Substitutions in a minibinder against a PTS EIIA type-2 domain-containing protein

The target was a PTS EIIA type-2 domain-containing protein from Companilactobacillus, possibly one domain of it.

Target sequence: MFKIFRKNHTTANIELKDNNQLSALKLAAKKAADEFNIDEQNIQSSIFASAAAGNIIIEDRAVFMFATSEKKSNVHTMTLTFKDPIAWGNDKTPIDYIIVGIFPEDSEQSTVDDMTDKITNIMHDKSSQLDDIKFNDSGLNKLNQSFTD

Starting binder sequence: DELRREQKKTIQDIADYIIKRLEKRNRESGGDKKFSKSSQALISSVRMLLRSYMENGSSTSALILLDLREEVQ

Folding the sequences together gives this model.
């Protein structure tokens, strides 16, 4: 199988006007809606539900959130990095990676868990490179593509 | 303790207000299936946000509920 160009579902080194968790969640919803042609209100509701269930923190710097879409038949990911870390949750974890997994609406929990494990392992394997990757458009896109390979 | 209980009551009232507004909008949509489904999904999320705040003290959930209240006014 040869590799052809995949659509770039990443944005590196974002500067939020209001550097806080709520602003980051809204941006993630807006970008996911635009990138995957999903109704923004529906994906925002899904992202808020994920936040309510407790986001998964990876390598003390990345947050993985899941969302569902009735328009998708397979799992997609979008990865965002931030110039300045965002204080996340009650623990105020300094987050500079946001990974959004977009799942078919009827996905089983085991599918979400398998993707979570895969992303966690990849981020762990790349942990020493994450400071460089977050500023590198090409590196970030390659990282995000690896979540769904 | 009394402050914490007052904060929880306030967040409960905010969530109830949001749900009430969404239910009203849903009734007024004239049976638009797409609008009704979107409203029901958001209502479900509001209930999850409230539960997470009440049971786990999730500051994220409280912030989202405050924001949603502003959007439905």

All structures and binding effects here were model predictions, and experiments might show otherwise.

Round 1. Together, S38K and D67L were predicted to stabilize the complex, and the variant became the parent. In binder helix 2, S38 had hydrogen-bonded to target N42, whereas K38 lay against target Q41. In helix 3, D67 had touched target L22 and formed a salt bridge with target K26; L67 kept only the L22 contact, plausibly a better match for a nonpolar side chain. The binder also shifted: its M48 gained target F48, its T60 gained target A51, and its S58 replaced S52 in hydrogen-bonding to the backbone of target A52. Binder L49 lost A52, and binder S45 lost its bond to the backbone of target S45. Neither substitution could be credited alone.

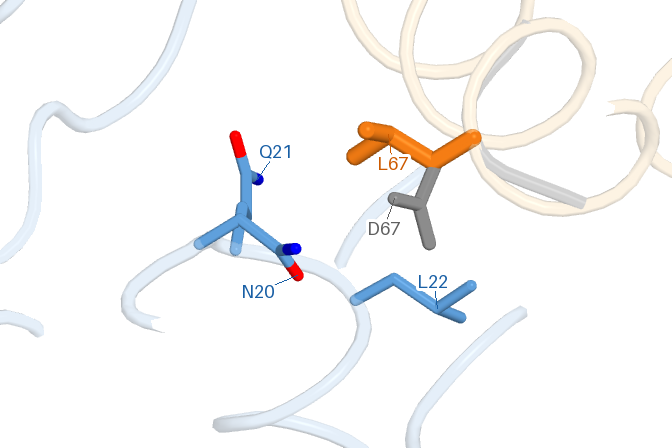
D67L near target N20, Q21 and L22, with the old binder laid onto the new pose, the old side chain gray, the new one orange and target residues blue. The close-ups each come from a single predicted structure, whose polar contacts are dashed; the description keeps to bonds found in a majority of the models.

Round 2. The I64F, L68M variant was expected to lose much of the parent's affinity. In helix 3, I64 had rested against target L25 and L68 against target L22, but the variant could not be placed reliably. Both replacements were hydrophobic, suggesting that shape also mattered for at least one of them.

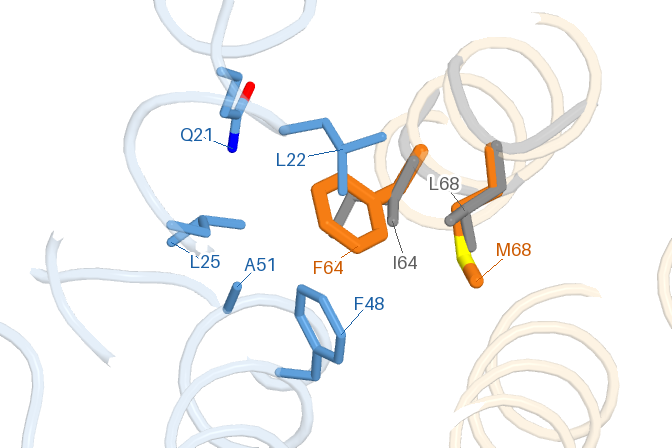
I64F and L68M laid onto the parent's pose, near target L22, L25 and F48.

Round 3. For S52G with S58R, the prediction was far poorer binding. S52 in helix 2 had only grazed target A52, while S58 in the following loop had hydrogen-bonded to its backbone. No dependable complex emerged. Glycine might have loosened the helix, or arginine might have been too long for serine's close bond.

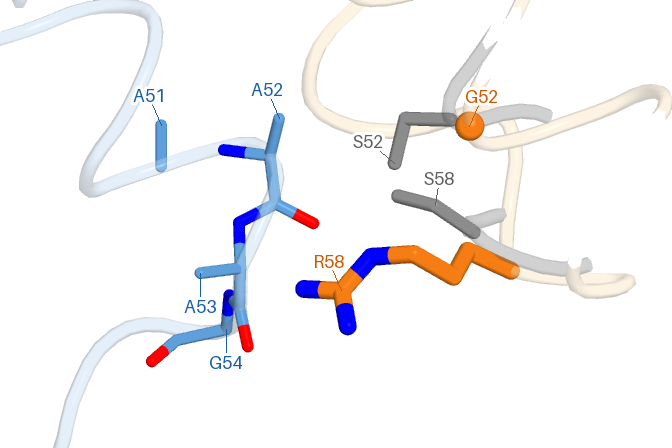
S52G and S58R laid onto the parent's pose, near target A51, A52, A53 and G54.

Round 4. A41V was computed to destabilize the complex. Binder A41, in helix 2, had brushed target Q41 and S45. Valine sat more firmly against Q41, but binder L63 lost contact with target G89. The added bulk may have tilted the binder away from that target loop.

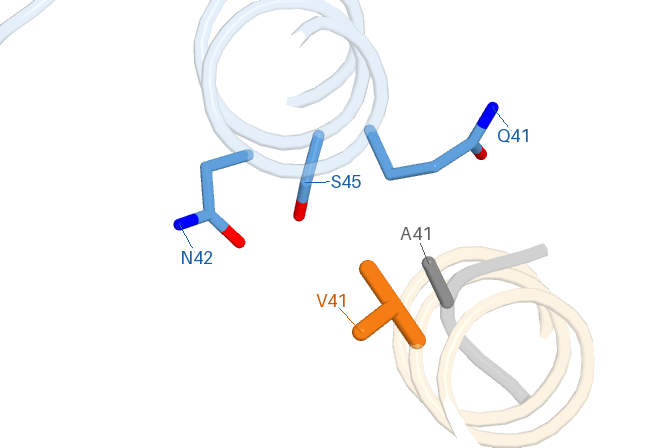
A41V beside target Q41, N42 and S45.

Round 5. The M48F variant was predicted to lose affinity sharply. Binder M48, in helix 2, had lain across target F48 and A49, and with phenylalanine the binding arrangement became uncertain. A flexible methionine probably followed this surface in a way that a rigid ring could not.

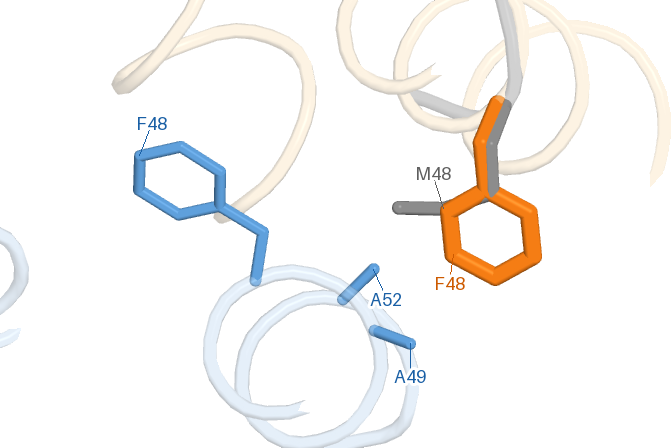
M48F laid onto the parent's pose, near target F48, A49 and A52.

Round 6. The modelled result of T60Q was improved binding, and the substitution was carried forward. In helix 3, T60 had leaned on target A51; Q60 instead hydrogen-bonded to target Q21. Binder K37 also gained contact with target Q41. Glutamine's longer reach and amide tip seemed to suit this polar part of the target.

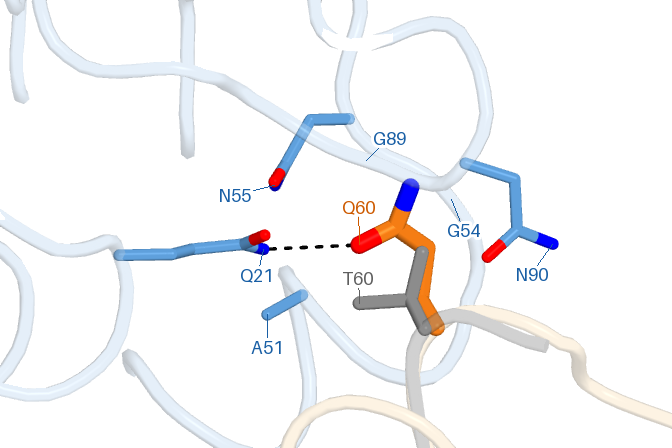
T60Q among target Q21, A51, N55 and N90.

Round 7. L67I was predicted to destabilize the complex severely. L67 in helix 3 had rested on target L22, whereas the isoleucine variant had no trustworthy placement. The two side chains are isomers, so isoleucine's branching next to the backbone may have spoiled the fit or strained the helix.

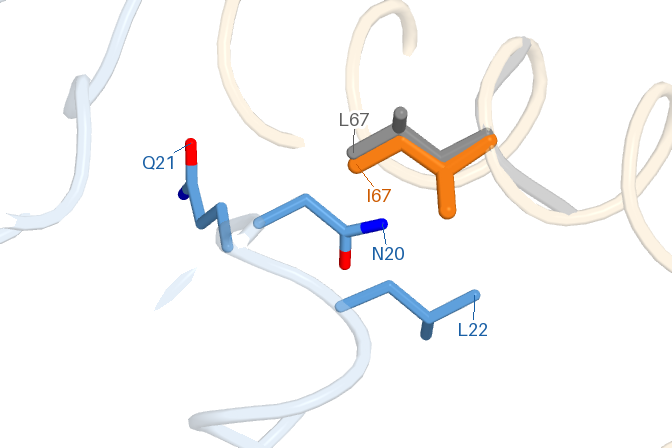
L67I laid onto the parent's pose, near target N20, Q21 and L22.

Round 8. The K38D, L42F variant was expected to suffer a large loss of affinity. In helix 2, K38 had lain along target Q41, and L42 had made marginal contact with target Q44 and F48. The variant's position on the target was unresolved. A short, acidic side chain at 38 or a bulky ring at 42 could have been responsible.

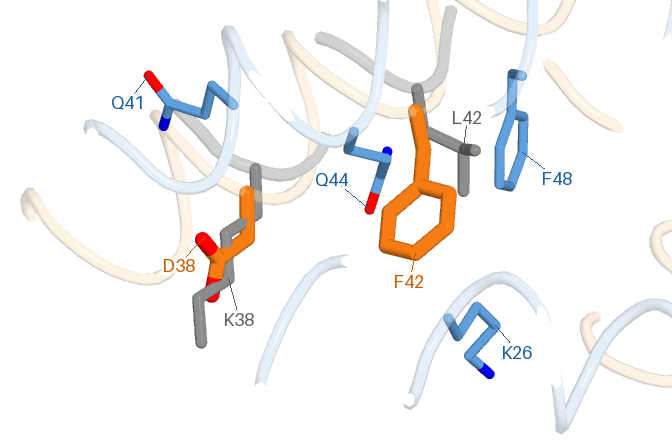
K38D and L42F near target Q41, Q44 and F48.

Round 9. For S61V, the computed outcome was much poorer binding. S61 in helix 3 had scarcely reached target A52, yet valine left the complex without a reliable model. So light a contact did not explain the loss, though there may have been little room for a branched side chain.

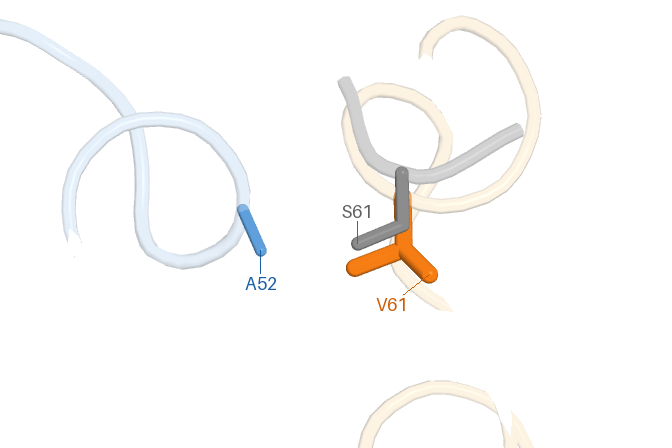
S61V beside target A52.

Round 10. E71D was predicted to destabilize the complex. E71 in helix 3 had formed a salt bridge with target K26. D71 kept it and also touched target L22, while binder K37 lost target Q41. The contacts gave no clear explanation, although the shorter acid might have needed a closer approach to reach the lysine.

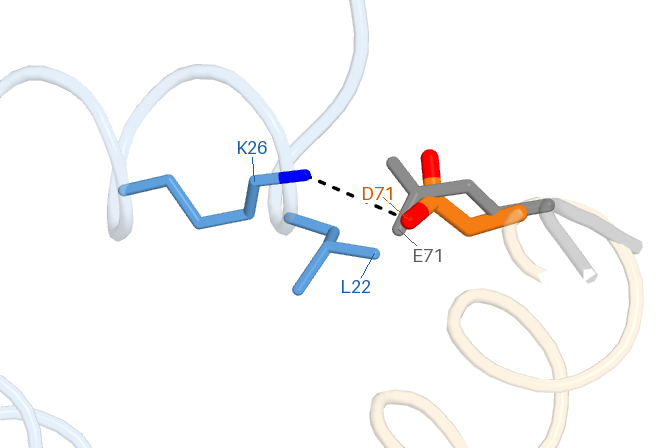
E71D beside target L22 and K26.

Round 11. The S58R, E71Q variant was modelled as losing a great deal of affinity. Binder S58 had bonded to the backbone of target A52, and binder E71 had paired with target K26; the variant could not be positioned with confidence. Neutral glutamine could not form that salt bridge. S58R had also appeared in round 3, making it a suspect, but it was never tested alone.

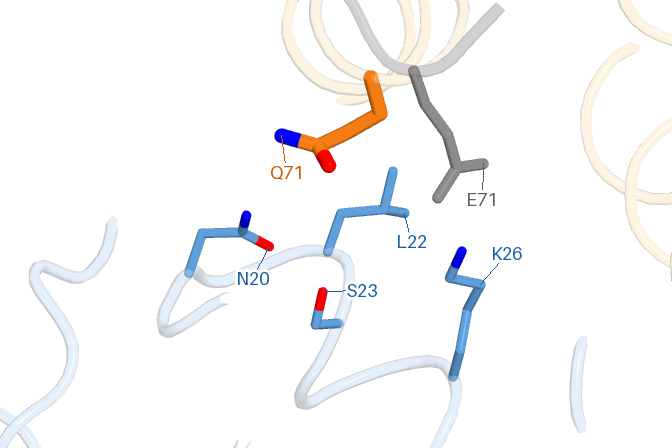
E71Q near target N20, L22, S23 and K26.

Round 12. For N26S with K37Y, the prediction was far weaker binding. Binder N26, in helix 1, had made no steady target contact, whereas K37 in helix 2 had formed a salt bridge with target D39 and touched target Q41. No convincing complex was obtained. Loss of the positive charge was a likely cause, though N26S could have affected the binder's fold.

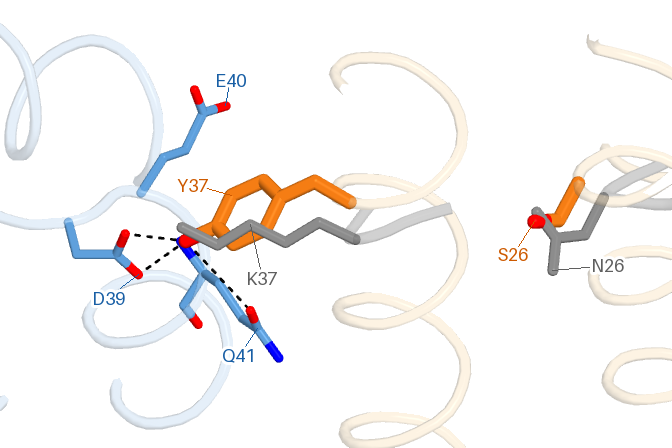
K37Y and N26S, with target D39, E40 and Q41.

Round 13. Q60M was computed to destabilize the complex greatly. Binder Q60 had hydrogen-bonded to target Q21, and with methionine the pose became unreliable. Methionine has a similar reach but lacks the amide, suggesting that the benefit in round 6 depended on hydrogen bonding as well as length.

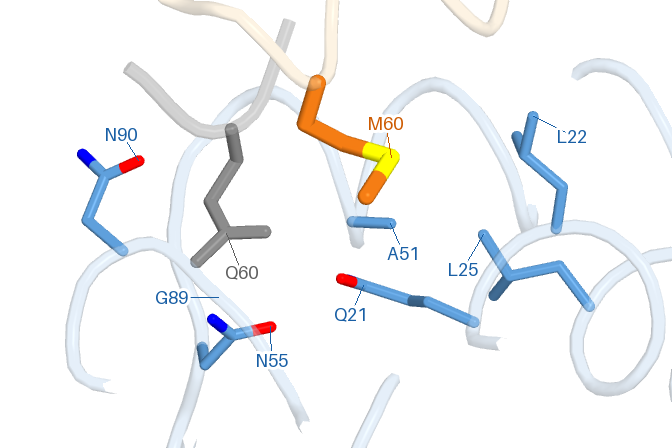
Q60M near target Q21, A51, N55 and N90.

Round 14. The K38Q, L42F variant was predicted to lose much of its affinity. Binder K38 had rested on target Q41, and binder L42 had skimmed target Q44 and F48; the variant again lacked a dependable placement. A neutral residue at 38 did not rescue the combination from round 8. This cast suspicion on L42F, although both variants had also given up the lysine.

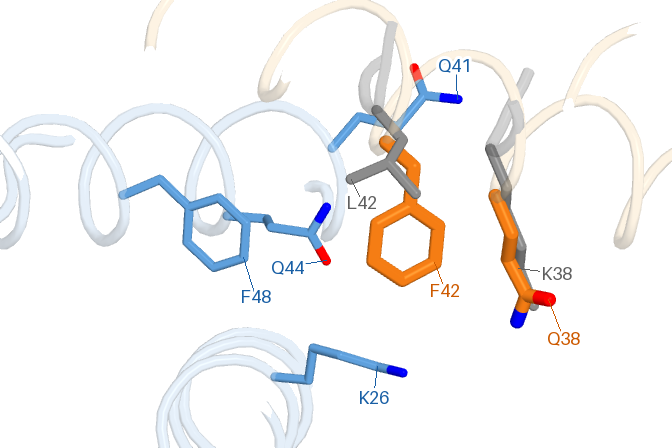
K38Q and L42F near target Q41, Q44 and F48.

Round 15. The modelled result of L63I was improved binding, and this variant became the parent. In helix 3, L63 had touched target G89; I63 lay against both G89 and N90. Binder Q60 switched its hydrogen bond from target Q21 to target N55. Isoleucine's shape appeared to fit this target loop better, though the new bond may also have contributed.

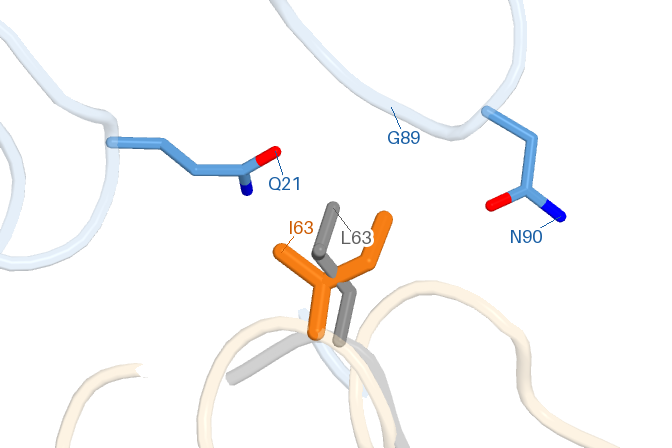
L63I beside target Q21, G89 and N90.

Round 16. K37R was predicted to leave the stability of the complex about unchanged, and the parent was retained. Binder R37 kept the salt bridge with target D39 but lost lysine's contact with target Q41, while binder M48 gained target A52. Either positive side chain seemed adequate opposite the aspartate.

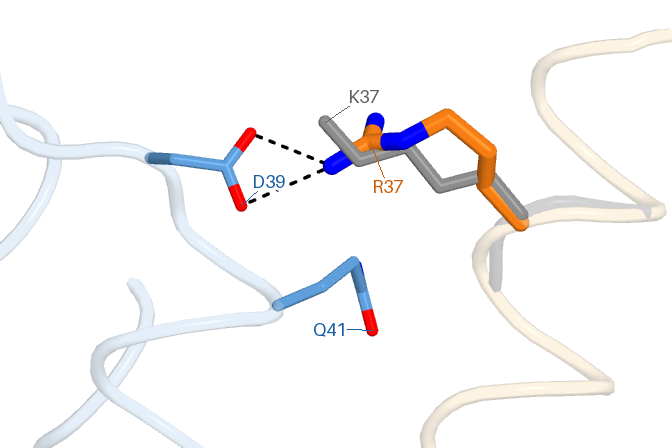
K37R beside target D39 and Q41.

The best design came from round 15 and carried S38K, T60Q, L63I and D67L. It had a confidently modelled interface and was predicted to bind far better than the starting binder.

Final binder sequence: DELRREQKKTIQDIADYIIKRLEKRNRESGGDKKFSKKSQALISSVRMLLRSYMENGSSQSAIILLLLREEVQ

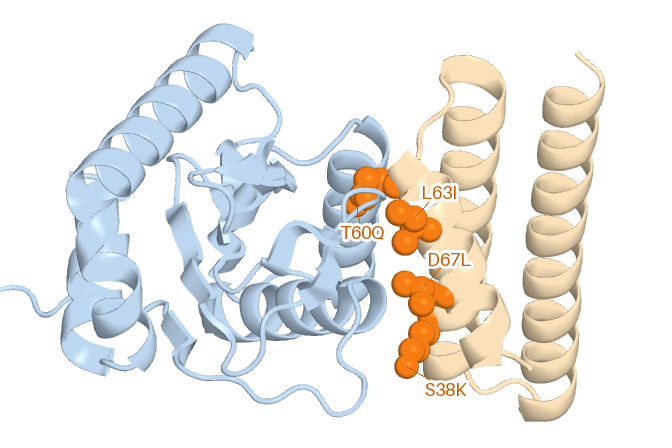
The whole final complex, with the target pale blue, the binder pale orange and side chains that differ from the start as orange spheres.

Against this target, the predictions favored a hydrophobic center of well-fitted aliphatic side chains. Binder M48 covered target F48 and A49, and binder I64 met target L25 and F48. Binder L67 and L68 lay against target L22, and binder I63 against target G89 and N90. Shape mattered, with isoleucine preferred at 63 and leucine at 67.

Around that center, the predictions favored polar partners: a positive residue at binder 37 for target D39, glutamate at 71 for target K26, and glutamine at 60 for target N55 or Q21. The best design also placed K38 and a small A41 against target Q41. Binder S45 hydrogen-bonded to target S45, and binder S52 and S58 to the backbone of target A52.

The substitutions to avoid, judged singly, were phenylalanine at binder 48, valine at 41 or 61, methionine at 60, isoleucine at 67 and aspartate at 71. Aromatic rings at 37, 42 or 64 and arginine at 58 were also disfavored, but only in combinations that left their individual effects uncertain.